# Side-chain changes in a minibinder for 5-formyltetrahydrofolate cyclo-ligase

The target, 5-formyltetrahydrofolate cyclo-ligase from Cyanophyceae: MGKVDLRRSLIGKRQSMSVGEWRARSDRICEQLQGYTLFTQAKTILAYFSFRQEPDLSPLFTDTNYNWGFPRCVGKSLDWHIWKPEDSVQVGAYGITEPDSYAPTIEPADVDLILVPCVACDYQGFRLGYGGGYYDRLLSSPYWANKPTIGIVFDFAYLPQIPLESWDKPLQAVITENH

The starting design, a 94-residue minibinder: GALEELKKYLKELREAVEKLRKAFEKAKEEEKEELLKKVRKVFAKFFFIRYKKQREYRKTKAGRKVFFKFMEALIKIQQLHDEIYAGRGPAPPG

In silico complex, binder last:
Amino acid sequence: MGKVDLRRSLIGKRQSMSVGEWRARSDRICEQLQGYTLFTQAKTILAYFSFRQEPDLSPLFTDTNYNWGFPRCVGKSLDWHIWKPEDSVQVGAYGITEPDSYAPTIEPADVDLILVPCVACDYQGFRLGYGGGYYDRLLSSPYWANKPTIGIVFDFAYLPQIPLESWDKPLQAVITENH
Amino acid sequence: GALEELKKYLKELREAVEKLRKAFEKAKEEEKEELLKKVRKVFAKFFFIRYKKQREYRKTKAGRKVFFKFMEALIKIQQLHDEIYAGRGPAPPG
């Protein structure tokens, strides 16, 4: 199955979950993260706002032991902004929730961990995204390439192998609601 | 109370979603960009409920039930955005 068909199939499966099941699986992922050393030892964490029923990590964002950053699309790149639950958001041209453009930025040097949303991940840590290439470009940049990464995906989209290109790079870890 | 507050937000959001979906069904191609702007504003207006007060709303069984319906409505507005957006721009990030 090629990448386009795999994306469509898995997004469809993800969006077919009841809200209750989606919330329960998302809560279990939050619990898994809270027991994971890369997460517990981080101070500044880059996260994401759930899109199209990605795992929803929002219960974690009120924890003031961490500095939370969230992405805003700027051209083909991502800018990263500090955001707290009391702050406003905007919806970008893609329908993705983003911090406001005036929110304080976060520089690569200050980042300890990146939580990466996935349509799928495989057992080797390779990631299937939506096809826009934003995280691929981010993580290939010398400013970001060596940052610790955790792929966030539901267990049904954690697969033995996904289609790969020669330039694909694996994430450091993958967390699902089951592991 | 928190439950009555959430029920009010749910009613407002559902009414907005229904109005926007009907507008989309009638929309001419030139009207779709303005419709996207309206959909985005509605989503952004109600987004904070998810993060700011979800712990409070989810304390009781009744609150959790209404909160899940609210999340369903947020999902529906995102789906409407995707339907209007289809074929108008590049693939989303992530």
């Amino acid at each position: 199955m090629g990448k386009v068909d795999l994306r469509r199939s898995l997004i469809g499966k993800r969006q077919s979950m009841s809200v209750g099941e989606w919330r329960a699986r998302s809560d279990r992922i939050c619990e898994q993260l809270q027991g994971y050393t890369l997460f517990t030892q981080a101070k500044t964490i880059l996260a994401y706002f759930s899109f199209r029923q990605e795992p929803d990590l929002s219960p974690l964002f009120t924890d003031t032991n961490y500095n939370w950053g969230f992405p805003r699309c700027v051209g083909k790149s991502l800018d990263w902004h500090i955001w707290k639950p009391e702050d406003s958001v905007q919806v970008g041209a893609y329908g993705i929730t983003e911090p406001d453009s005036y929110a304080p930025t976060i520089e690569p040097a200050d980042v300890d961990l990146i939580l990466v949303p996935c349509v799928a991940c495989d057992y080797q840590g390779f990631r299937l995204g939506y096809g826009g290439g934003y995280y691929d470009r981010l993580l290939s940049s010398p400013y970001w390439a060596n940052k610790p990464t955790i792929g966030i995906v539901f267990d049904f989209a954690y697969l033995p192998q996904i289609p790969l290109e020669s330039w694909d790079k694996p994430l450091q870890a993958v967390i699902t609601e089951n592991h | 109370g928190a439950l009555e507050e959430l029920k009010k937000y749910l009613k407002e959001l559902r009414e907005a979603v229904e109005k926007l979906r009907k507008a989309f069904e009638k929309a001419k191609e030139e009207e779709k960009e303005e419709l996207l702007k309206k959909v985005r504003k509605v989503f952004a207006k109600f987004f904070f409920i998810r993060y700011k007060k979800q712990r409070e709303y989810r304390k009781t069984k009744a609150g959790r039930k209404v909160f899940f319906k609210f999340m369903e409505a947020l999902i529906k507005i995102q789906q409407l955005h995707d339907e209007i957006y289809a074929g108008r721009g590049p693939a989303p990030p992530g």

The binder's second helix lay across target residues F49, W83 and V91, with the acidic D56 nearby. Its third helix ran from target V19, W22 and R23 toward Y94, and its tail reached target R127 and Y130. All structures and outcomes here were computed rather than measured, with each effect judged by comparing predicted interfaces. Every round started from the working design, the best variant up to that point.

## Round 1: Q78I

Q78I, in the third helix, brought a large predicted loss. The glutamine had rested against target F51, but with isoleucine the binder could not be placed reliably. An aromatic neighbor was evidently no guarantee that a hydrophobic replacement would fit.

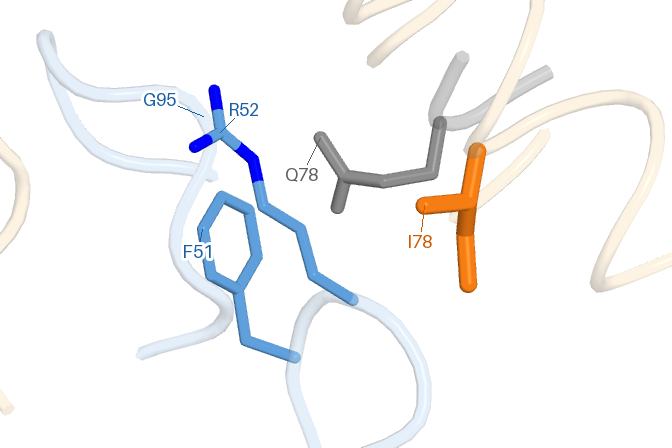
Q78I beside target F51, R52 and G95, with the old side chain in gray, the new one in orange and target residues in blue. Dashes in these pictures mark polar contacts in a single prediction; the text follows the consensus of the predictions, so the two can differ.

## Round 2: M71R

The predicted loss from M71R was also large. Methionine on the third helix had touched target W22, and the variant had no dependable binding geometry. Placing a positive charge near target R23 may have been the problem.

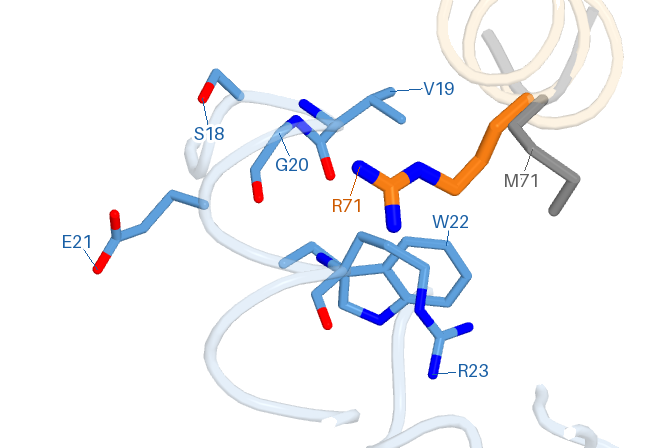
M71R, overlaid on the earlier design's pose, near target V19, W22 and R23.

## Round 3: E72I

One position along, E72I produced a large predicted loss. Glutamate had leaned on target V19, while the isoleucine variant's placement was uncertain. Isoleucine branches close to the backbone and may have fitted this helical site poorly.

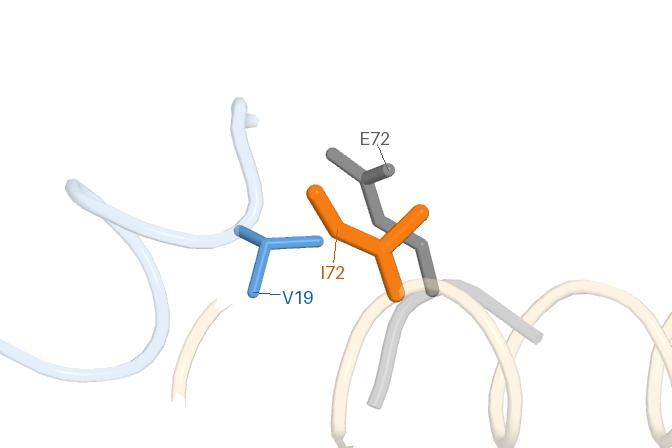
E72I next to target V19.

## Round 4: R50F

R50F, in the second helix, left the prediction about level. Arginine's salt bridge to target D56 gave way to a ring that only grazed target R23, D56 and S58. New hydrogen bonds from binder R55 to target T62 and the P59 backbone may have compensated.

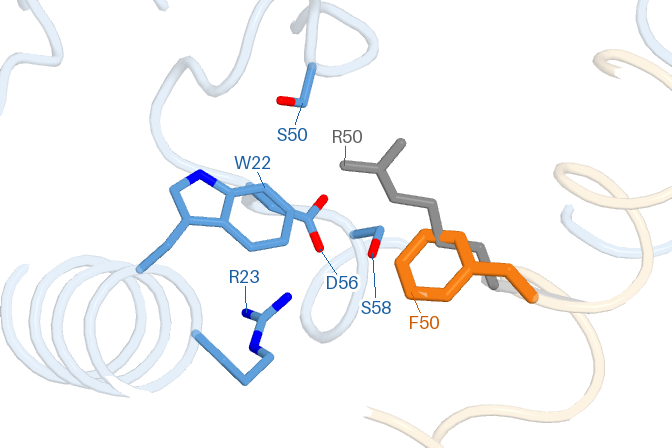
R50F among target W22, R23, D56 and S58.

## Round 5: Y51F

Y51F made little predicted difference. This second-helix tyrosine had nestled among target F49, S58, F61 and W83, and phenylalanine kept most of those neighbors, trading F49 for P85. The hydroxyl therefore seemed dispensable.

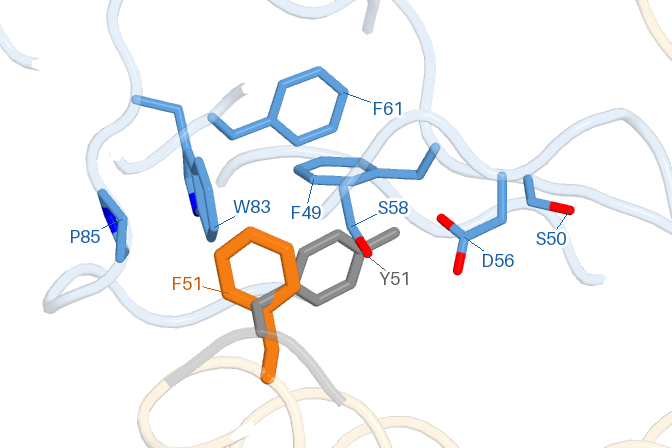
Y51F with target F49, S58, F61, W83 and P85.

## Round 6: K52H and R58H

Together, K52H and R58H were neutral in the prediction. Binder H52 touched target E86 as lysine had. Position 58 lost its salt bridge to target D27 and its contact with R23, but removing a positive charge beside R23 may have offset that cost.

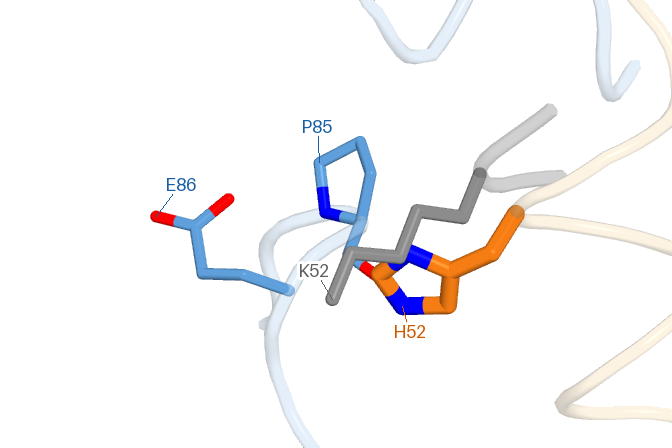
K52H beside target P85 and E86.

## Round 7: R40Y

A predicted loss followed R40Y in the second helix. Arginine had lain against target V91 and A93 and hydrogen-bonded to the backbone of G92 and A93. Tyrosine touched target V91 and G95 and kept the A93 bond, but lost the one to G92. Arginine's flexible reach and multiple donors probably suited this stretch of backbone better.

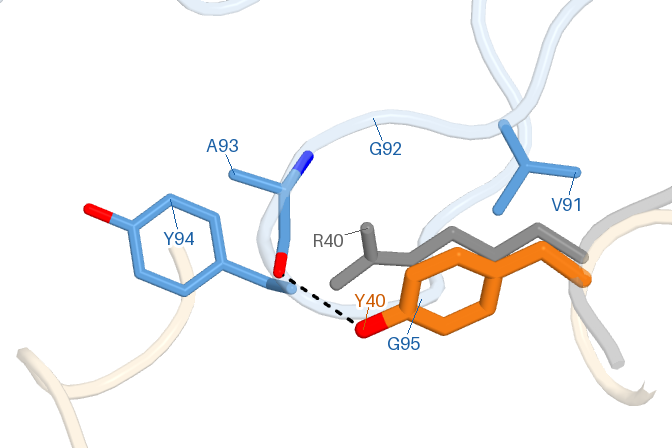
R40Y along target V91, G92, A93 and G95.

## Round 8: R50K and Q54D

Pairing R50K with Q54D gave no clear predicted gain or loss. Lysine preserved the salt bridge to target D56 and added a hydrogen bond to S58, though it sat near the positive R23. Aspartate gave up glutamine's bond to target S58 and put a negative charge near D56. These effects may have canceled.

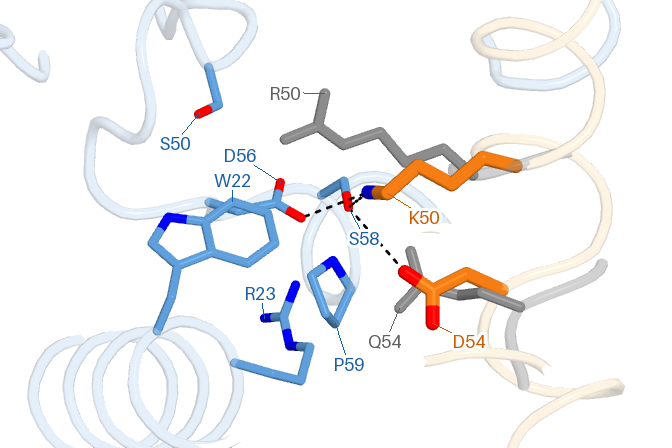
R50K and Q54D near target R23, D56 and S58.

## Round 9: Y51H

With Y51H, the prediction held steady. Histidine retained tyrosine's contacts with target F49, S58, F61 and W83, while binder R50 and R55 picked up hydrogen bonds. Taken with Y51F, this suggested that the patch accepted several kinds of flat ring. The starting sequence remained the working design.

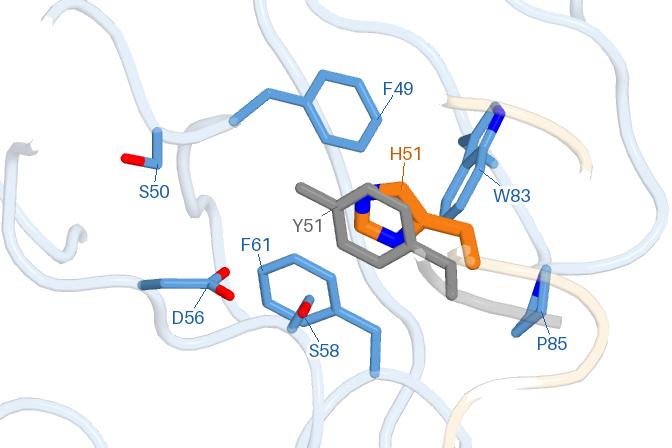
Y51H among target F49, S58, F61 and W83.

## Round 10: F68L

F68L, in the third helix, delivered a large predicted gain and entered the working design. Phenylalanine had met target V19, G20 and R23, whereas leucine met G20 and R23. The contacts alone did not explain the gain, although a smaller side chain may have let the binder sit more comfortably against the target helix.

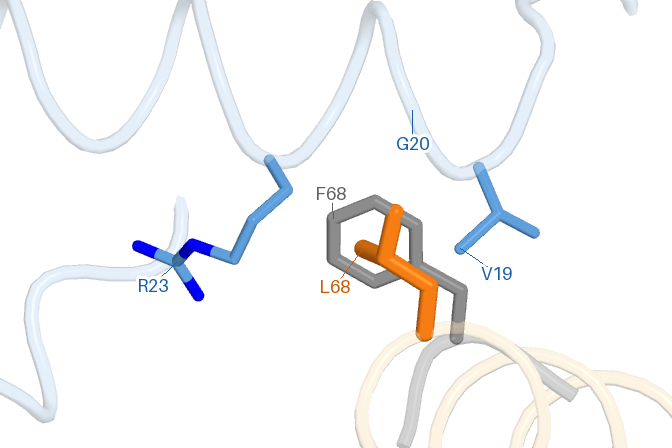
F68L against target V19, G20 and R23.

## Round 11: R50D

Reversing a charge with R50D barely moved the prediction. Arginine had paired with target D56 while lying near R23, and aspartate made no lasting contact. Elsewhere, binder F47 gained contact with target W83 and V89, and binder Q54 lost target P59. Once again, the salt bridge appeared optional.

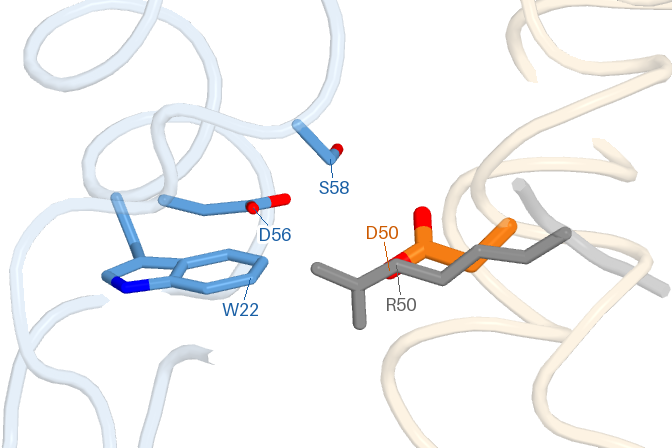
R50D near target W22, D56 and S58.

## Round 12: E72M

E72M resulted in a predicted loss. Methionine touched target V19 just as glutamate had, so the local contact offered no explanation, though binder F48 lost its contact with target S88. Both hydrophobic replacements at binder position 72 had now fared poorly, hinting that polarity or charge mattered as well as shape.

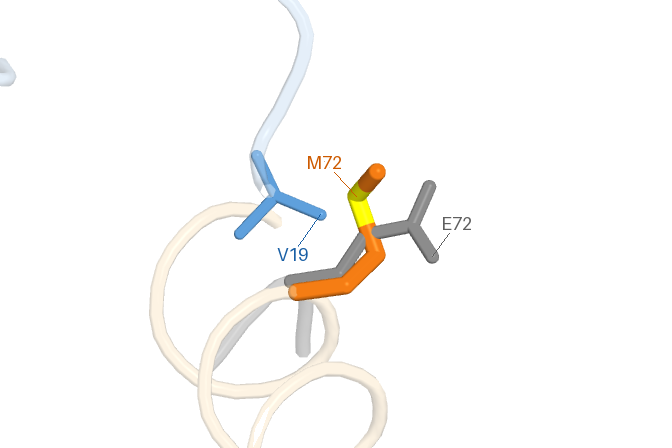
E72M beside target V19.

## Round 13: F43M

F43M, in the second helix, gave a predicted gain and joined F68L in the working design. Methionine kept the ring's contact with target V91 and also reached G95, perhaps because a flexible chain could follow the surface more closely. Other contacts shifted too. Binder Q78 hydrogen-bonded to the target G95 backbone, binder H81 met target Y94, and binder F47 exchanged target F49 and T97 for V91.

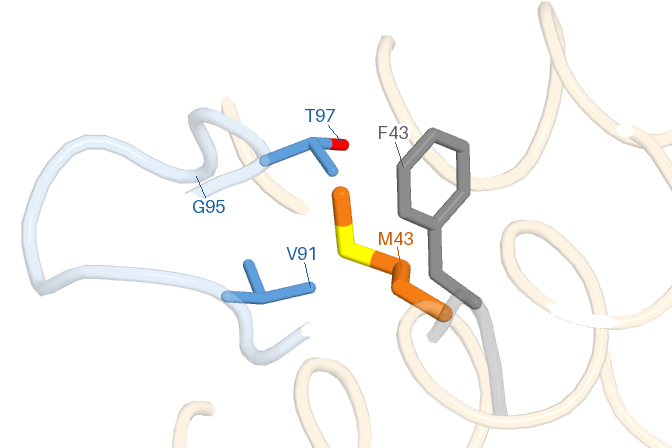
F43M with target V91, G95 and T97.

## Round 14: R50K and M71E

The combination of R50K and M71E yielded a predicted gain, and both were carried forward. Lysine, like arginine, paired with target D56. Glutamate kept methionine's contact with target W22 and added a salt bridge to R23, despite lying near the negative D56. Meanwhile, binder Q78 lost its contacts with target F51 and G95.

The new salt bridge was a plausible cause, consistent with the predicted loss from the opposite charge in M71R. Neither change was tested alone, however, so the credit belonged to the pair.

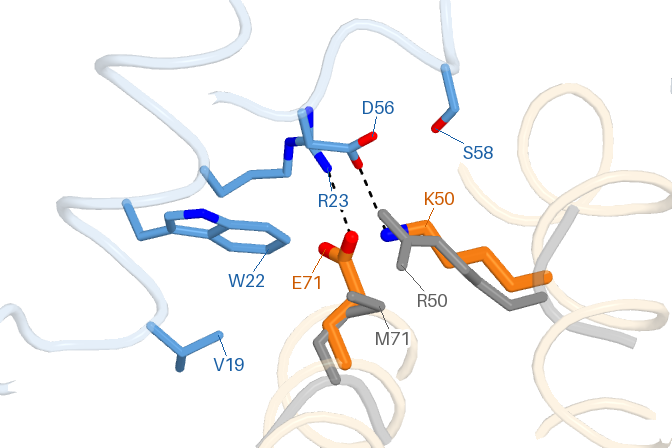
R50K and M71E among target W22, R23, D56 and S58.

## Round 15: F47V

F47V left the prediction essentially unchanged and was not kept. By then, this second-helix phenylalanine only brushed target V89 and T97. Valine settled against T97, and binder Q78 regained target F51. The large ring seemed to contribute little in this background.

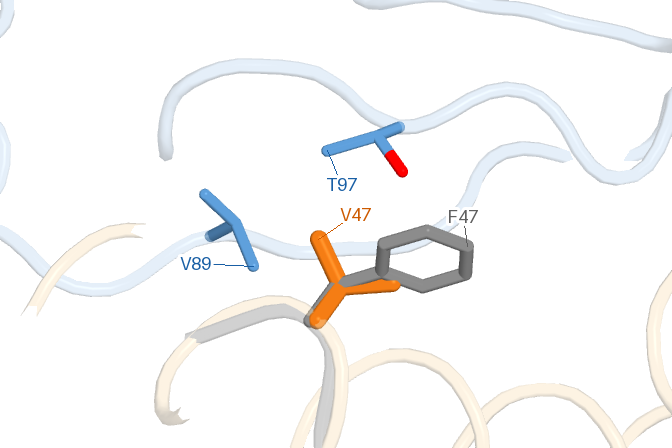
F47V near target V89 and T97.

## The design with F43M, R50K, F68L and M71E

The best design overall combined these four changes. It showed a large predicted gain over the start and had a confidently modelled interface.

Its sequence: GALEELKKYLKELREAVEKLRKAFEKAKEEEKEELLKKVRKVMAKFFFIKYKKQREYRKTKAGRKVFLKFEEALIKIQQLHDEIYAGRGPAPPG

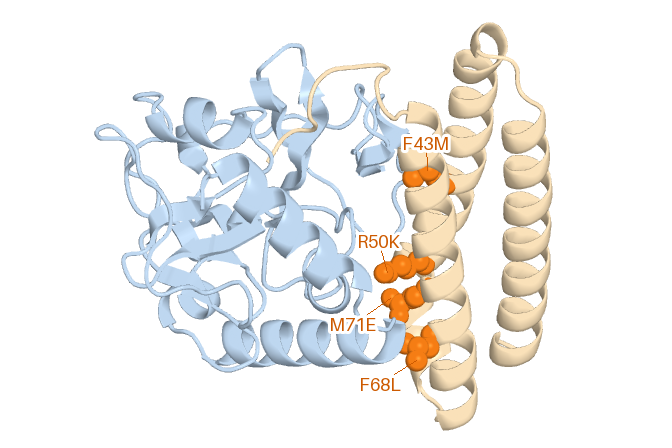
The final complex, with the target in pale blue, the binder in pale orange and side chains that differ from the start as orange spheres.

## What this target wants from a binder

Against the target helix bearing V19, W22 and R23, the predictions favored leucine over phenylalanine at binder position 68 and glutamate at 72. They also favored glutamate at 71, facing target R23, when introduced with lysine at 50. Along target V91 to G95, they preferred a flexible methionine at binder position 43 and an arginine at 40 that bonded to the target backbone.

Binder position 51 accepted each aromatic ring tried, and 50 tolerated either charge or none. The changes tried at 47, 52, 54 and 58 mattered little, though the last three were only changed in pairs. The salt bridge from binder D82 to target R52 persisted, as did the contacts of binder Y85 and the proline-rich tail around target Y94, but their importance went untested.

The predictions argued against arginine at binder position 71, isoleucine or methionine at 72, isoleucine at 78 and tyrosine at 40. On this surface, a polar side chain beside a hydrophobic target residue was often best left in place.